Client: Which surface of the target does this nanobody cover?

Consultant: It lies across helices, strands and a loop of a winged helix-turn-helix domain-containing protein from Bacillota, where hydrophobic side chains mix with polar ones.

Client: Here is the target: MMNLNRNNTHIRRTPVPTDLLLNPHLSNDAKAAAAILYTYDDSRWSLAEMAAGLHTTEEKLSEIFSVLNEWGYLNIHFEDGVSVLMLL

And the starting nanobody: EVQLVESGGGLVQPGGSLTLSCAASGFTFNPLFMAWYRQAPGKKRELVAGILGLIITDYMDSVKGRFTISRDNAKNSVYLQMNSLRAEDTAVYYCAAAVTFKLVPDYWGQGTLVTVSS

Predicted starting complex, target first:
Amino acid sequence: MMNLNRNNTHIRRTPVPTDLLLNPHLSNDAKAAAAILYTYDDSRWSLAEMAAGLHTTEEKLSEIFSVLNEWGYLNIHFEDGVSVLMLL
Amino acid sequence: EVQLVESGGGLVQPGGSLTLSCAASGFTFNPLFMAWYRQAPGKKRELVAGILGLIITDYMDSVKGRFTISRDNAKNSVYLQMNSLRAEDTAVYYCAAAVTFKLVPDYWGQGTLVTVSS
Repeated sequence: MMNLNRNNTHIRRTPVPTDLLLNPHLSNDAKAAAAILYTYDDSRWSLAEMAAGLHTTEEKLSEIFSVLNEWGYLNIHFEDGVSVLMLL
Repeated sequence: EVQLVESGGGLVQPGGSLTLSCAASGFTFNPLFMAWYRQAPGKKRELVAGILGLIITDYMDSVKGRFTISRDNAKNSVYLQMNSLRAEDTAVYYCAAAVTFKLVPDYWGQGTLVTVSS
């Protein structure tokens, strides 16, 4: 058992679902991609930019999104006539 | 140069079916999100169906169960299968693509007319 102390800090943090991070069926790249999606406003990300940041291809990243969708972590929803990316 | 070219529009009777196609070209990488919008005369353009990647889809409520969006990356194409068509489905249908996770279209096609009439 590990005891953790959390100090107050100016470092920006992003909550990511614990179940996602501990899911043994997700690859490391899938967990990293999901964590990036949780960081901020998706207007700053293209598929190409995320793939470059993860040192992978857009094709592999698209497969990752399909797996995340299969587990319910990623979806789209139409709201007020626009498409919204849904993170669980 | 990015181009989206719709085809498959036409005149169809109520209750009929029609398949729209959208050929995409000029993208360095496959766009993240592709969608079909429609605009009837005198009305605002509205989002009909969208697909994120290859399998993640959603639809406007009035077309759920009747329309199906699909995508074939090998052909750089997106499709809209429209079944049980109604007069209210009459509109110009536009293919659109978004390259960021904002999911707001960056590119639009020219449109294809669908008329549902007796």

Consultant: Numbering runs sequentially along each chain, without an antibody scheme. Every structure and binding effect we discuss is computed, not measured. Each candidate is compared with the template, meaning the best design so far.

Client: Take F to E at position 33, F to M at position 101 and L to I at position 103. In CDR1, F33 touches target S83. In CDR3, F101 meets target L37, W45, M50 and F65, and L103 meets target S83 and L85.

Consultant: Computed binding goes down sharply, and no reliable pose emerges. Losing two aromatic rings may cost packing, but the replacements cannot be judged separately.

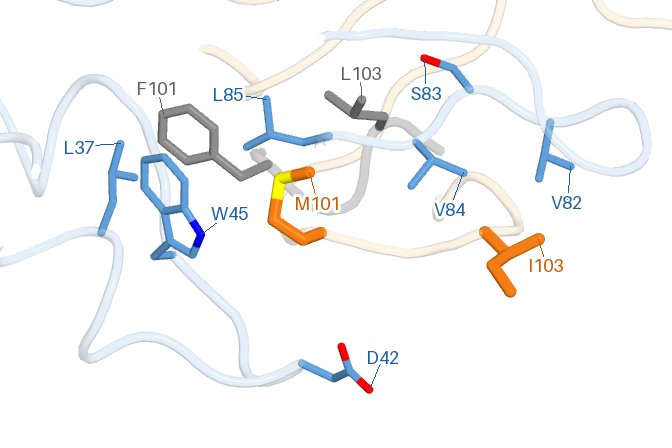
F to M at position 101 and L to I at position 103 near target L37, W45 and L85, with old side chains gray, new ones orange and target residues blue. Only one of the repeated predictions is pictured each time, with dashes for its possible hydrogen bonds; the text follows the consensus of the predictions, so the two can differ.

Client: What about L to Q at position 103 alone, where leucine rests on target S83 and L85?

Consultant: Computed binding goes down. The pose is uncertain, but a polar amide probably suits this strand less than leucine does.

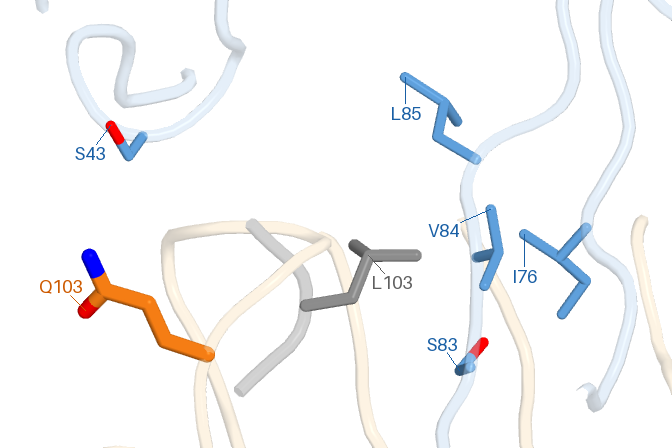
L to Q at position 103, overlaid on the template pose near target S83, V84 and L85.

Client: In CDR2, consider I to Y at position 56 and T to M at position 57. I56 contacts target N69, L74, N75 and I76, while T57 grazes the latter two.

Consultant: Computed binding falls a long way, leaving no dependable pose. Either larger side chain might crowd the target's strand.

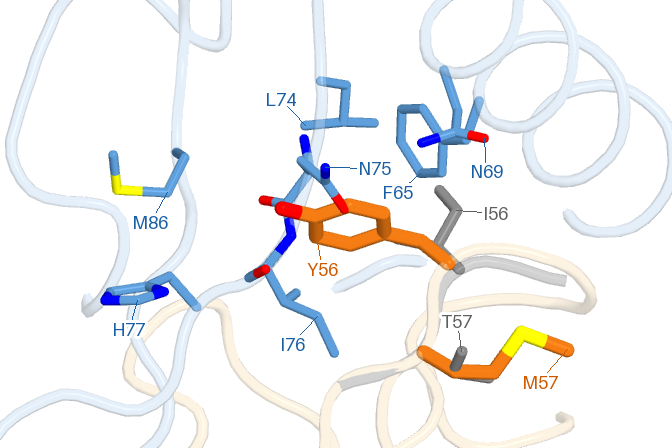
I to Y at position 56 and T to M at position 57, overlaid on the template pose near target N69, N75 and I76.

Client: And G to V at position 53? This CDR2 glycine has no consistent contact.

Consultant: Computed binding goes up, making this the template. Valine settles against target S62 and F65, plausibly filling space that glycine leaves empty. Binder L103 also gains target V84, while binder I56 loses target I76.

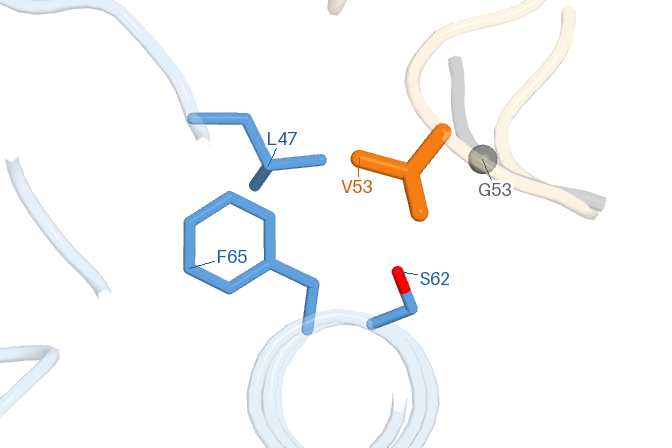
G to V at position 53 beside target L47, S62 and F65.

Client: Next door, L52 leans on target I76. What does L to K at position 52 do?

Consultant: It sends computed binding steeply down, with no trustworthy pose. Burying a charge against a hydrophobic side chain is a likely cost.

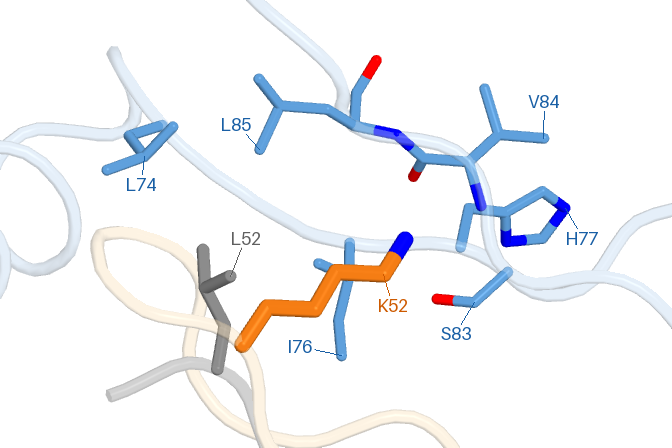
L to K at position 52, overlaid on the template pose near target L74, I76 and L85.

Client: How about T to G at position 100, where the CDR3 threonine touches target W45?

Consultant: Computed binding goes down. Glycine only brushes target R44 and W45, and binder F101 loses its backbone hydrogen bond to W45, although binder D106 gains a salt bridge to R44. Without a side chain here, CDR3 may be too flexible.

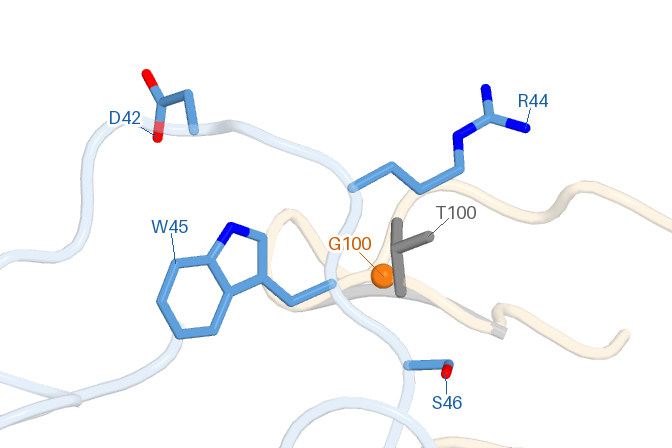
T to G at position 100 beside target R44 and W45.

Client: Another candidate combines D to R at position 58, Y to N at position 59 and F to M at position 101. D58 touches target I76, H77 and F78, hydrogen-bonding to the F78 backbone. Y59 skims F78, and F101 fills the pocket around target W45.

Consultant: There is a large drop in computed binding. R58 bonds to the backbone of target I76 instead, and N59 still skims F78. M101 keeps target L37, W45 and L85 but loses Y40, M50, F65 and the backbone bond. Methionine seems to fill the pocket less fully, though its share of the drop is unknown.

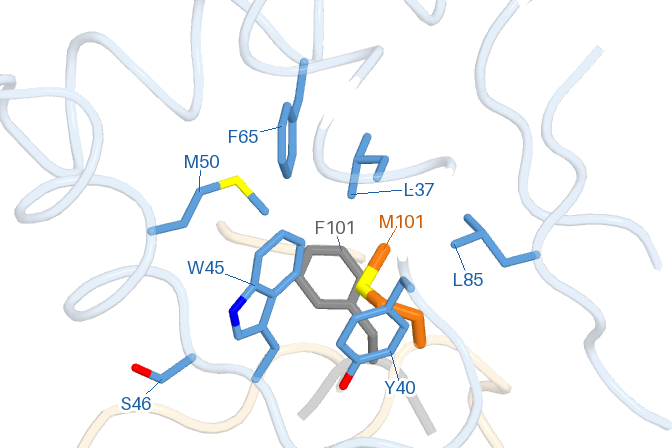
F to M at position 101 among target L37, Y40, W45, M50 and F65.

Client: What of F to H at position 33 with L to P at position 54? F33 touches target S83, and L54 in CDR2 has no regular partner.

Consultant: Computed binding goes up, and both enter the template. H33 adds a hydrogen bond to target S83. P54 sits on target S62 and S66, while binder I55 lets go of S66. Proline may also steady the loop.

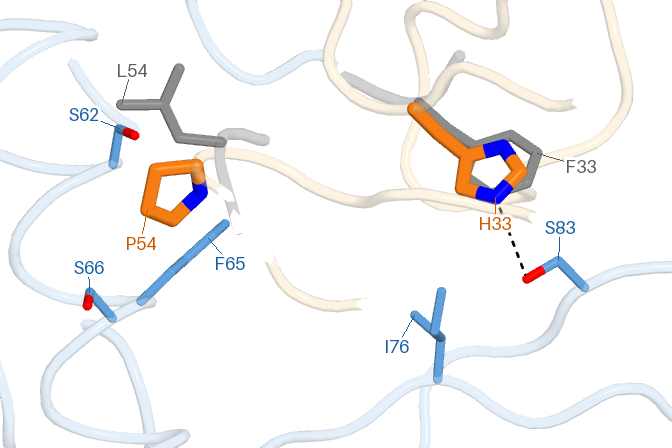
F to H at position 33 and L to P at position 54 with target S62, S66 and S83.

Client: Suppose we reverse one, H to F at position 33, where histidine bonds to target S83?

Consultant: Computed binding holds about level, so the template keeps H33. Phenylalanine contacts target I76 and S83 without the hydrogen bond. That suggests proline supplies most of the preceding gain.

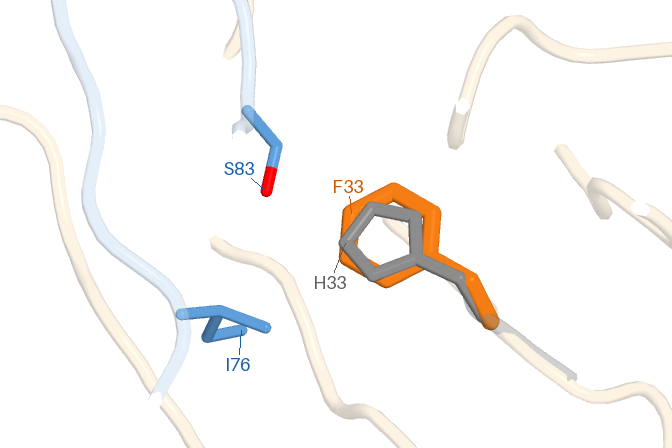
H to F at position 33 beside target I76 and S83.

Client: Now take G to M at position 50 and F to N at position 101. G50 in CDR2 lightly touches target I76 and F78, while F101 nestles among target L37, Y40, W45, M50 and F65.

Consultant: Computed binding goes far down, and the pose is unresolved. Asparagine may be too small and polar for the pocket, methionine may lack room, or both.

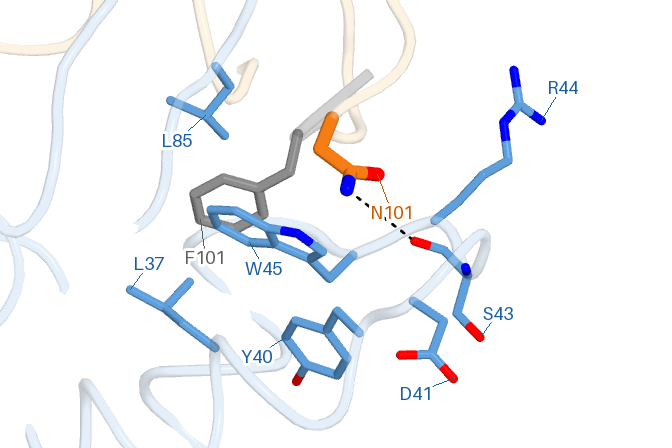
F to N at position 101 near target L37, Y40 and W45.

Client: What about F to K at position 29, I to R at position 55 and K to T at position 102? F29 in CDR1 contacts target L47, E58, E59 and S62. I55 has no stable contact, and K102 lies against target S43, backbone bonded to backbone.

Consultant: Together they take computed binding up, and all join the template. K29 forms a salt bridge with target E49, R55 just reaches target S66, and T102 preserves the backbone bond. Binder N30 gains a hydrogen bond to target E58, while binder L32 loses target L47. Charge pairing may help, but no replacement is isolated.

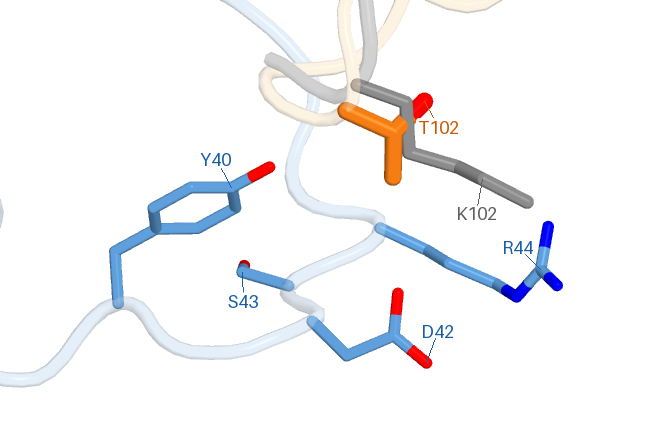
K to T at position 102 near target D42, S43 and R44.

Client: Within CDR3, consider T to D at position 100, F to I at position 101 and L to S at position 103. The old residues cover target R44 and W45, the pocket, and target S83 through L85, respectively.

Consultant: Computed binding drops heavily, with no credible pose. Shrinking two hydrophobic side chains probably strips away much of the loop's packing.

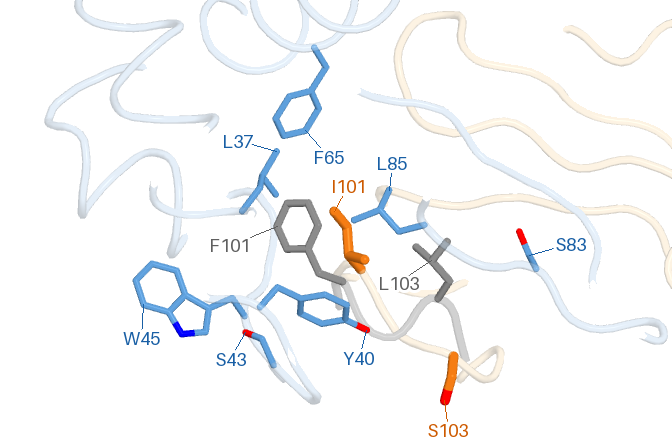
F to I at position 101 and L to S at position 103, overlaid on the template pose near target W45, F65 and L85.

Client: And L to T at position 52, the leucine against target I76?

Consultant: Computed binding goes down sharply, and the pose cannot be trusted. Threonine is uncharged, so it and lysine together suggest a need for hydrophobic bulk here.

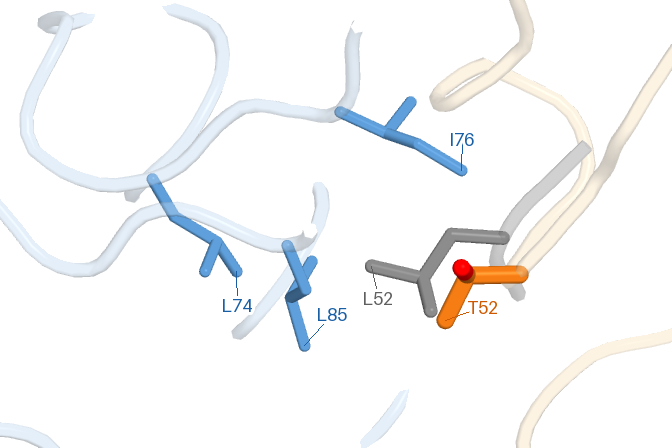
L to T at position 52 near target L74, I76 and L85.

Client: What about L to I at position 52 with P to Q at position 54? Leucine meets target I76, and proline meets target S62 and S66.

Consultant: That pair brings computed binding down. I52 retains target I76, but Q54 only grazes target S62. Binder R55 gains a salt bridge to target E70. Lost proline packing is a plausible cause, though isoleucine's different branching may matter too.

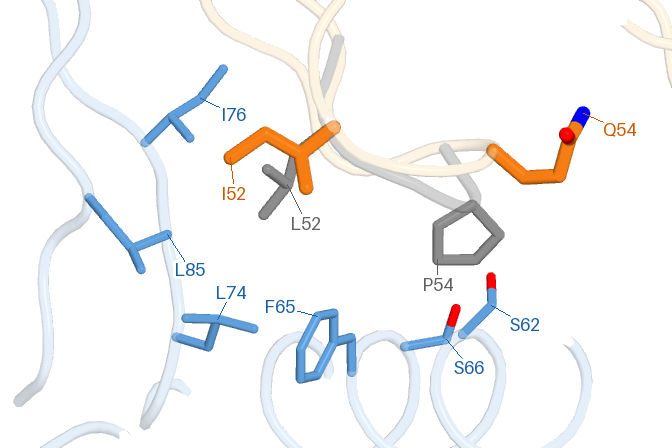
L to I at position 52 and P to Q at position 54 with target S62, S66 and I76.

Client: Then P to G at position 54 with T to V at position 100? Proline rests on those same serines, and threonine on target R44 and W45.

Consultant: Computed binding goes down a great deal. G54 makes no lasting contact. V100 touches target R44, W45 and S46, but binder F101 loses target M50 and F65 while gaining L85. A looser CDR2 and a shifted ring could both contribute.

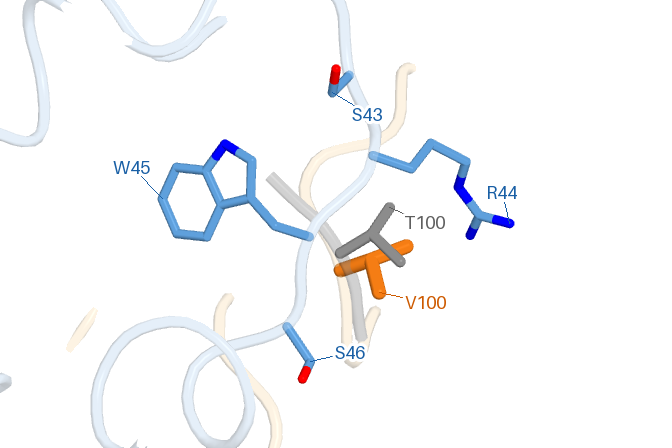
T to V at position 100 beside target R44, W45 and S46.

Client: How does T to L at position 100 fare alone, again starting from target R44 and W45?

Consultant: Computed binding is essentially unchanged, and the template keeps threonine. Leucine contacts target R44 and S46. Given the glycine result, having a side chain seems to matter more than having a hydroxyl.

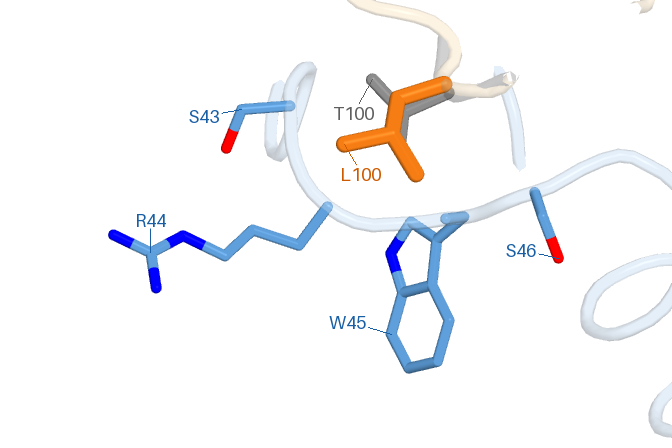
T to L at position 100 beside target R44, W45 and S46.

Client: Consider G to I at position 50 with T to N at position 100. Glycine skims target I76 and F78, and threonine lies on target R44 and W45.

Consultant: Computed binding falls steeply, without a reliable pose. Both candidates that enlarge binder G50 fare badly, hinting at crowding, but each carries another replacement.

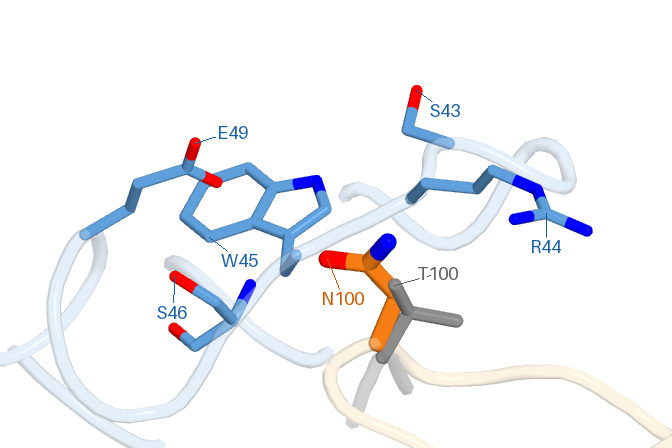
T to N at position 100 near target R44, W45 and E49.

Client: Which design ranks highest overall?

Consultant: The template carrying K29, H33, V53, P54, R55 and T102. Its computed binding is far above the start's, and its interface is predicted with confidence. Its sequence is: EVQLVESGGGLVQPGGSLTLSCAASGFTKNPLHMAWYRQAPGKKRELVAGILVPRITDYMDSVKGRFTISRDNAKNSVYLQMNSLRAEDTAVYYCAAAVTFTLVPDYWGQGTLVTVSS

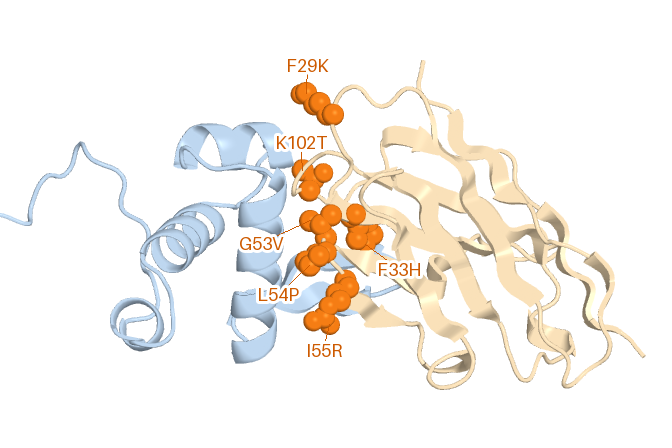
The whole final complex, with the target pale blue, the binder pale orange and side chains that differ from the start as orange spheres.

Client: So what does this target want from a binder?

Consultant: The predictions favor a hydrophobic core: binder F101 in the pocket of target L37, Y40, W45, M50 and F65, L52 against target I76, and L103 along target S83 to L85. Compact V53 and P54 suit the target helix around S62. Backbone hydrogen bonds tie binder positions 101 and 102 to target W45 and S43, while D58 bonds to the backbone of target F78. Lysine at position 29 may help by pairing with target E49.

Position 33 accepts histidine or phenylalanine, and position 100 threonine or leucine. The predictions argue against polar side chains at binder positions 52 and 103 and glycine at 100. Less certainly, since those replacements come in combinations, they disfavor bulk at 50 and giving up P54, I56, D58 or F101.